User: How does a nanobody grip a site where greasy helical side chains sit beside charged residues and exposed loop backbone? The target is a phosphate ABC transporter substrate-binding protein from a Gammaproteobacteria bacterium.

Target: MKLAHLTFWSFLVLFSGKLWAEEFLVIVHPDSSIKEADADSIKRLYLGKTSQLLGVRLTPADLPEGNSVRDAFYEKVVDKDASQLKAYWAQLIFTGGGSPPTVQNSDQTMVQWVLAKQNSIGYVSSSANTSNVKVIYRGSQ

Starting nanobody: QVQLVESGGGLVQAGGSLRLSCAASGFIDEISFVAWYRQAPGKEREWVAAIDGDPKGGKYADSVKGRFTISRDNAKNTVYLQMNSLKPEDTAVYYCYVFNEGFYWGQGTQVTVSA

Reply: It has to bury the greasy surface without stranding polar groups. Here binder F33, F99 and F103 lie against the target helix bearing K86, W89, A90, I93 and F94. Numbering is sequential along each chain. All structures and outcomes here are model predictions, plausible but unverified by experiment.

User: Binder F33 touches target A90, I93 and F94, F99 touches A90, and F103 touches K86, W89, A90 and I93. How does F33→Y + F99→I + F103→Y rank against the start?

Reply: The mutant is predicted to bind more strongly and becomes the reference, our best so far. Y33 loses F94, I99 spans K86, W89, A90 and I93, and Y103 meets E65, L85 and K86 while hydrogen-bonding to the A82 and K86 backbone. The CDR3 loop may fit better, but no single swap can take the credit.

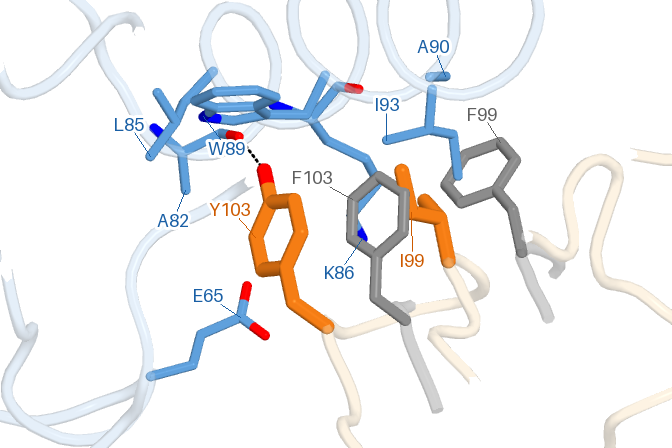
F103→Y and F99→I near target K86, W89 and I93, with old side chains gray, new ones orange and target residues blue. These views use one predicted model apiece and draw its polar contacts as dashes; only those that persist from model to model count as bonds in the text.

User: How does Y103→K, replacing that hydrogen-bonding tyrosine, alter the interaction?

Reply: The predicted interaction is diminished, and the model cannot place the mutant reliably. Lysine lacks the ring and brings positive charge near target K86, either of which could hurt.

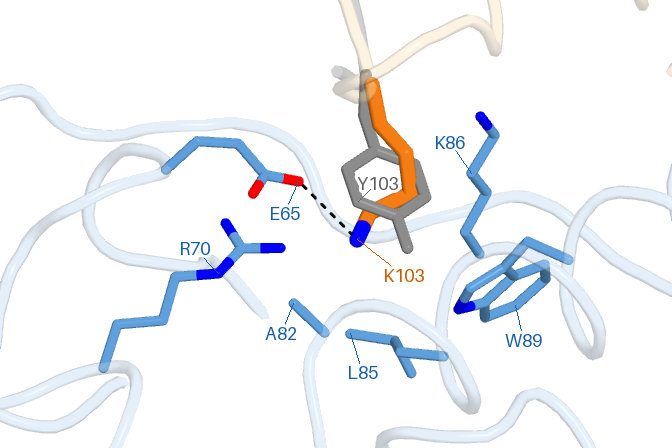
Y103→K near target E65, L85 and K86.

User: Binder Y97 rests on target I93 and P100, and E101 has a backbone hydrogen bond to K86. How does Y97→W + E101→Q + Y103→D change affinity?

Reply: It probably lowers it sharply. No trustworthy pose emerges, so added bulk at 97, lost charge at 101 and the missing ring at 103 all remain suspects.

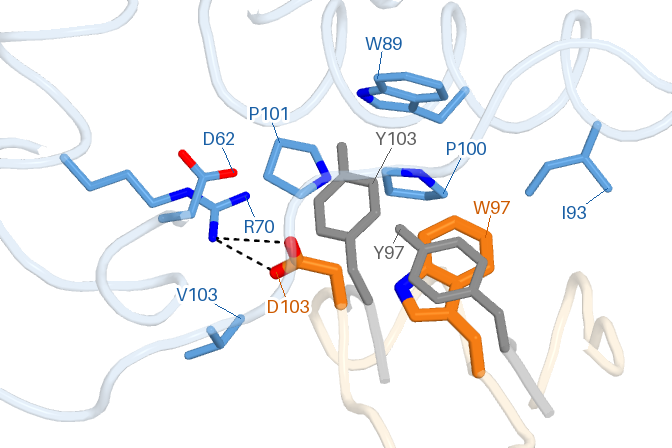
Y103→D and Y97→W near target R70, W89, I93 and P100.

User: Binder I99 contacts target K86, W89, A90 and I93. Which binds more strongly, I99→V or the reference?

Reply: Neither; they look equivalent in the model, so I99 stays. Valine gives up W89 but keeps the other three, suggesting that a shorter branched side chain does most of the job.

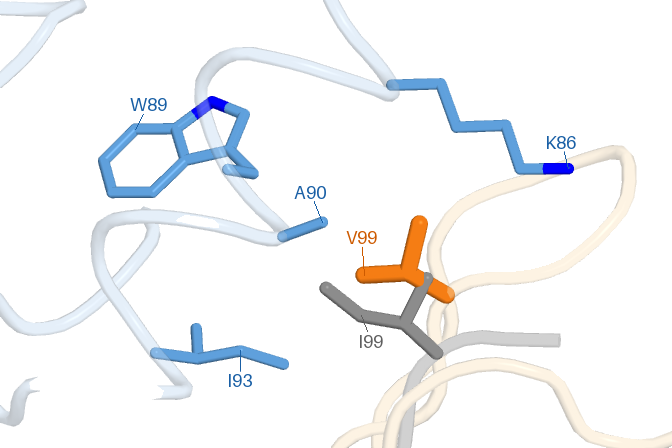
I99→V near target K86, W89, A90 and I93.

User: Binder A50, in CDR2, sits against target F94. What does A50→I do to the interaction?

Reply: It is predicted to be greatly diminished, with no dependable pose. Alanine's methyl already reaches F94, so there may be no room for a larger group.

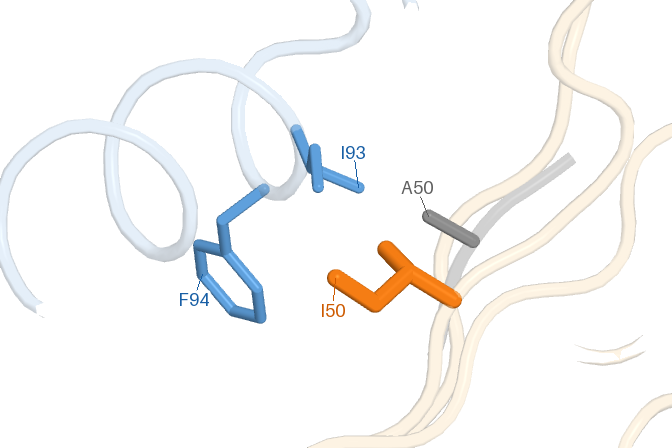
A50→I near target I93 and F94.

User: And how does A50→F, putting a ring at that same F94 contact, change affinity?

Reply: It probably lowers it steeply too, and the binding mode is again uncertain. Two bulky hydrophobic replacements faring this poorly suggest that space matters more here than greasiness.

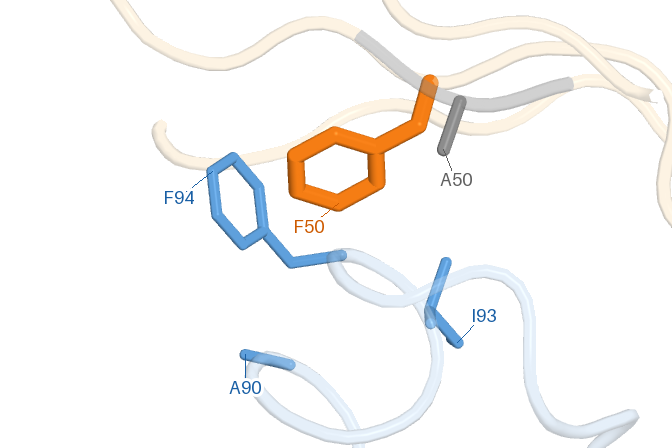
A50→F near target A90, I93 and F94.

User: Binder A35 touches target I93, A50 touches F94, and N100 has a backbone hydrogen bond to K86. Rank A35→Y + A50→S + N100→W against the reference.

Reply: The reference is predicted to bind far more strongly. The mutant has no reliable placement. Tyrosine might crowd I93, but serine's polarity or tryptophan's bulk could also be responsible.

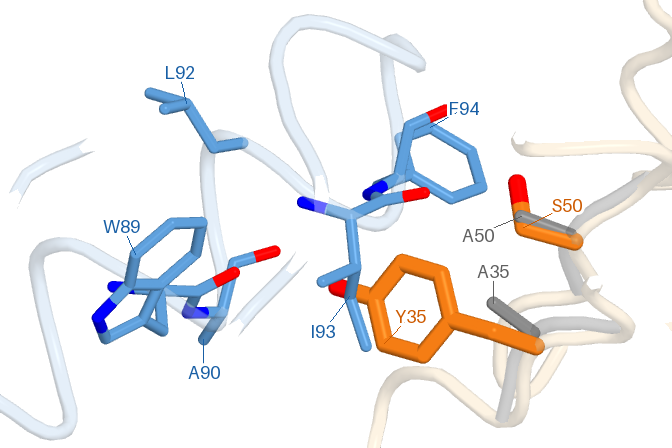
A35→Y and A50→S near target W89, I93 and F94, with the mutant overlaid on the reference pose.

User: Binder Y33, in CDR1, lies against target A90 and I93. How does Y33→L alter the interaction?

Reply: The modelled interaction is greatly enhanced, making this the new reference. L33 touches I93 and F94, while binder A35 and I99 lose contact with I93. A smaller, purely nonpolar side chain may nestle better against this greasy patch.

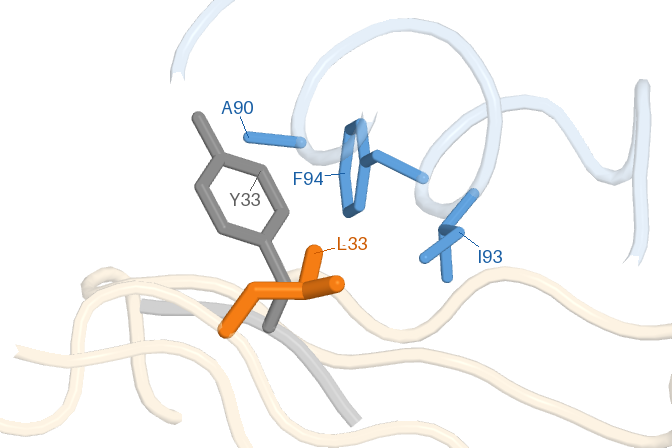
Y33→L near target A90, I93 and F94.

User: Binder I99 now contacts target K86, W89 and A90. How does I99→F, restoring the starting residue, change affinity?

Reply: It probably lowers it a great deal. F99 misses W89, and hydrogen bonds from binder Y37 to target G98 and binder N100 to target K86 disappear. Valine also missed W89 without penalty, so the likelier problem is a bulky ring disturbing its neighbours.

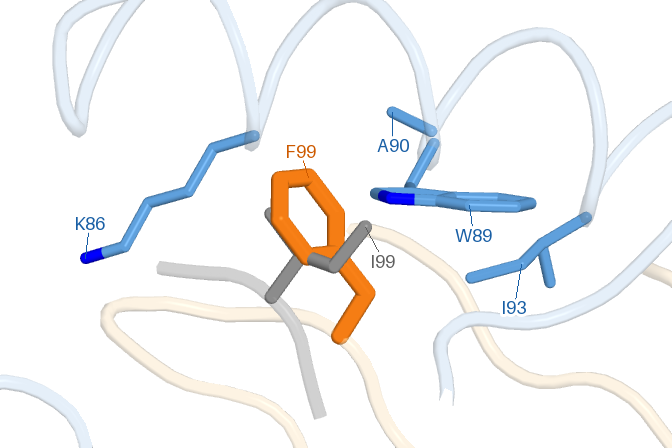
I99→F near target K86, W89, A90 and I93.

User: Binder N100 has that backbone hydrogen bond to target K86. Which ranks higher, N100→Q or the reference?

Reply: The reference is expected to bind more strongly. Q100 keeps the bond, and contact with target E65 passes from binder Y104 to Y103. The longer side chain may nudge the loop, though these contacts do not clearly explain the drop.

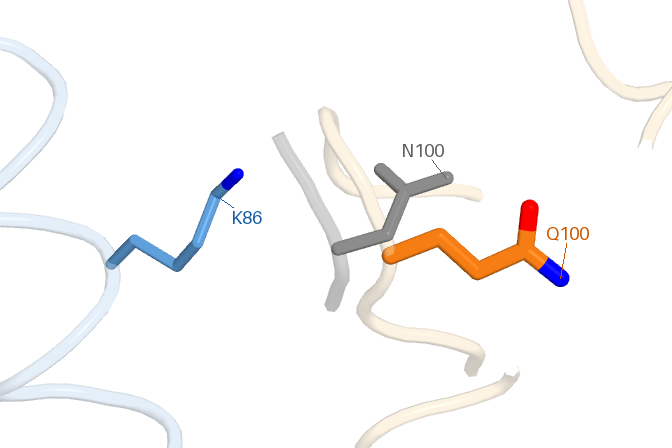
N100→Q beside target K86.

User: Binder A50 and K59 both touch target F94, while Y103 lies against L85 and K86 and bonds to the A82 and K86 backbone. What does A50→P + K59→L + Y103→R do to the interaction?

Reply: It is severely diminished in the prediction, which offers no credible pose. Proline could distort its strand, leucine removes a charge and arginine adds one near target K86, but their effects cannot be separated.

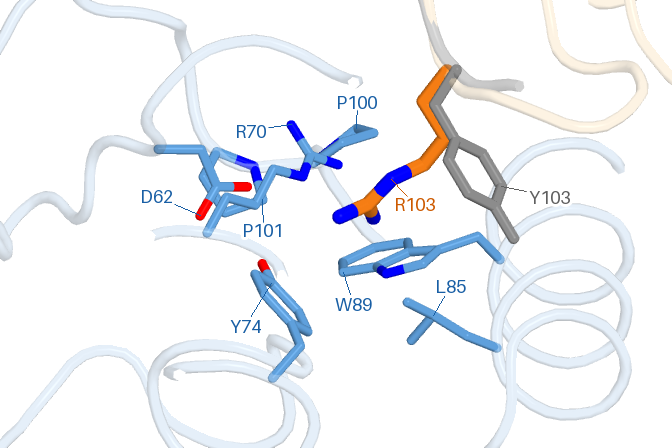
Y103→R near target R70, L85 and W89, with the mutant overlaid on the reference pose.

User: How does N100→R, at the backbone link to target K86, change affinity?

Reply: It probably lowers it. As with glutamine, the bond survives and target E65 changes partners from binder Y104 to Y103. Since neutral and charged replacements behave alike, length seems a likelier cause than charge.

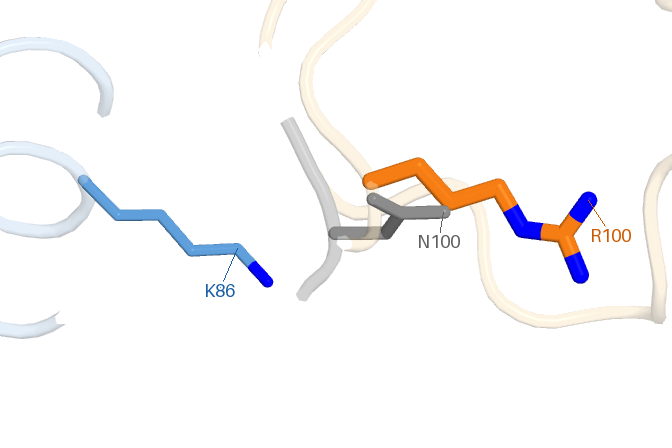
N100→R beside target K86.

User: Binder G102 only grazes target E65. Rank G102→N against the reference.

Reply: The reference has the stronger predicted binding. N102 and Y103 now press on E65, but binder Y104 loses it and binder Y37 loses target P100. Glycine may allow a loop shape that is worth more than the new contacts.

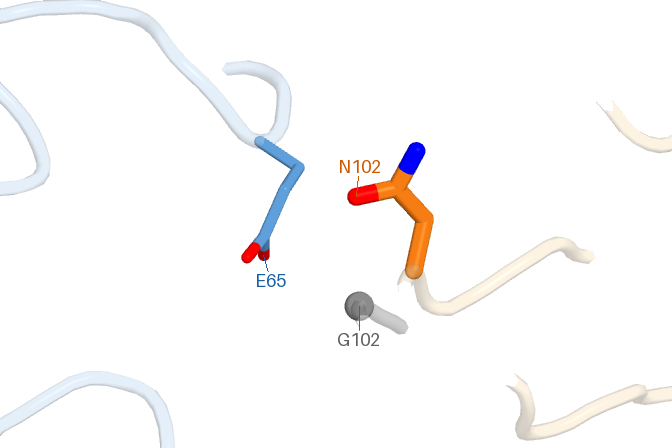
G102→N beside target E65.

User: How does Y103→V alter the interaction, given tyrosine's contacts with target A82, L85 and K86?

Reply: The computed interaction is diminished. Valine still touches K86 but loses L85 and both backbone hydrogen bonds. Together with the lysine result, this suggests the position benefits from a ring with a hydrogen-bonding tip.

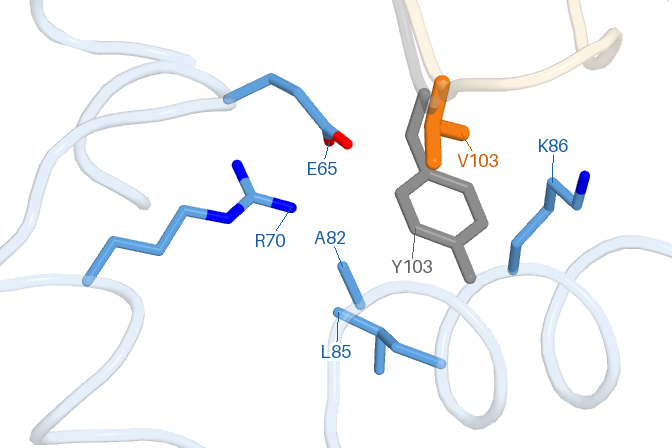
Y103→V near target A82, L85 and K86.

User: How does N100→A, again at the backbone bond to target K86, change affinity?

Reply: It probably raises it substantially, and this mutant becomes the reference. A100 loses the bond and only brushes K86, while binder L33 gains target A90 and binder W105 gains target T102. The bond is evidently dispensable in the model. A small side chain may let the loop settle better, which also fits the glutamine and arginine results.

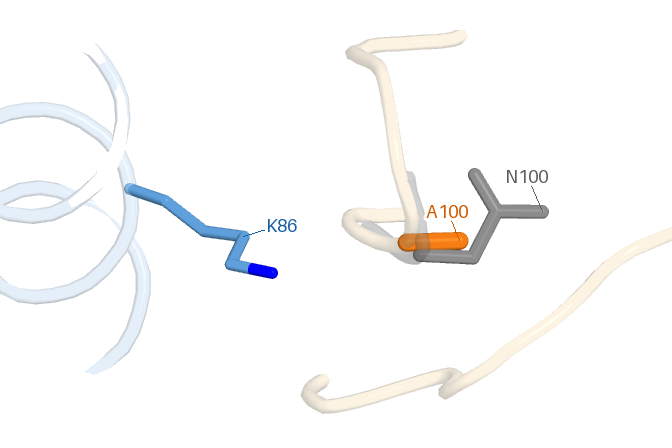
N100→A beside target K86.

User: Binder S32 and D54 have no lasting target contact, and G102 skims E65. Which binds more strongly, S32→V + D54→E + G102→R or the reference?

Reply: The reference, according to the model. R102 meets E65, V32 grazes A90 and E54 still has no steady partner, while binder Y103 loses target W89 and binder W105 loses target T102. This echoes G102→N, though the other swaps may contribute.

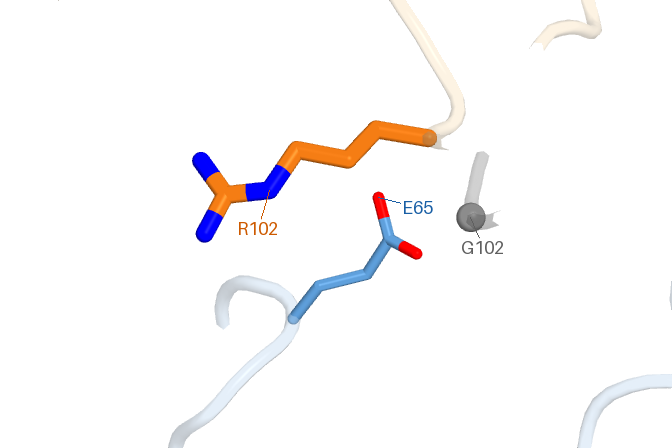
G102→R beside target E65.

User: Which design is best overall?

Reply: The one carrying F33→L + F99→I + N100→A + F103→Y. It is predicted to bind far more strongly than the start, with a confidently modelled interface.

Its sequence is: QVQLVESGGGLVQAGGSLRLSCAASGFIDEISLVAWYRQAPGKEREWVAAIDGDPKGGKYADSVKGRFTISRDNAKNTVYLQMNSLKPEDTAVYYCYVIAEGYYWGQGTQVTVSA

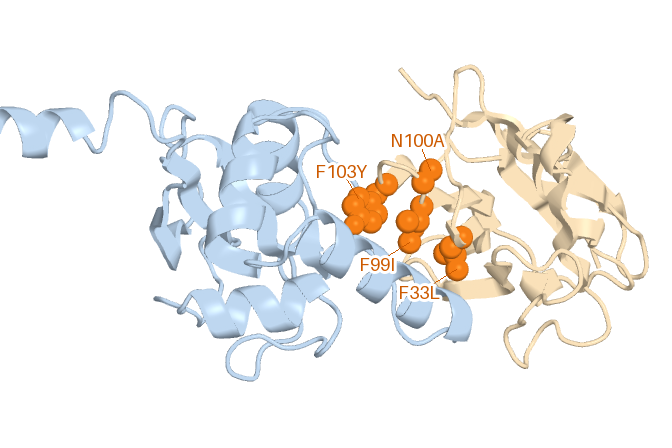
The final complex, with the target pale blue, the binder pale orange and side chains that differ from the start as orange spheres.

User: What does this target want from a binder?

Reply: The predictions favor compact hydrophobic side chains against its helix: leucine at binder 33 for target A90, I93 and F94, isoleucine or perhaps valine at 99 beside K86 and A90, and alanine at 50 against F94. They favor tyrosine at 103, lying along L85, K86 and W89 and hydrogen-bonding to the K86 backbone, supported by a small A100 and a flexible G102.

Around that core, binder Y37, W47 and W105 hydrogen-bond to the backbone of target G98, I93 and P101, respectively. Binder Y97 covers target I93 and P100, binder D52 and K59 flank F94, and binder E44 pairs with target K117. None of these is changed alone, so their importance is inferred from the structure.

The predictions argue against bulk at 50, phenylalanine at 99, long side chains at 100, and giving up the glycine at 102 or the tyrosine at 103. Overall, they favor a snug fit over larger side chains that reach for extra contacts.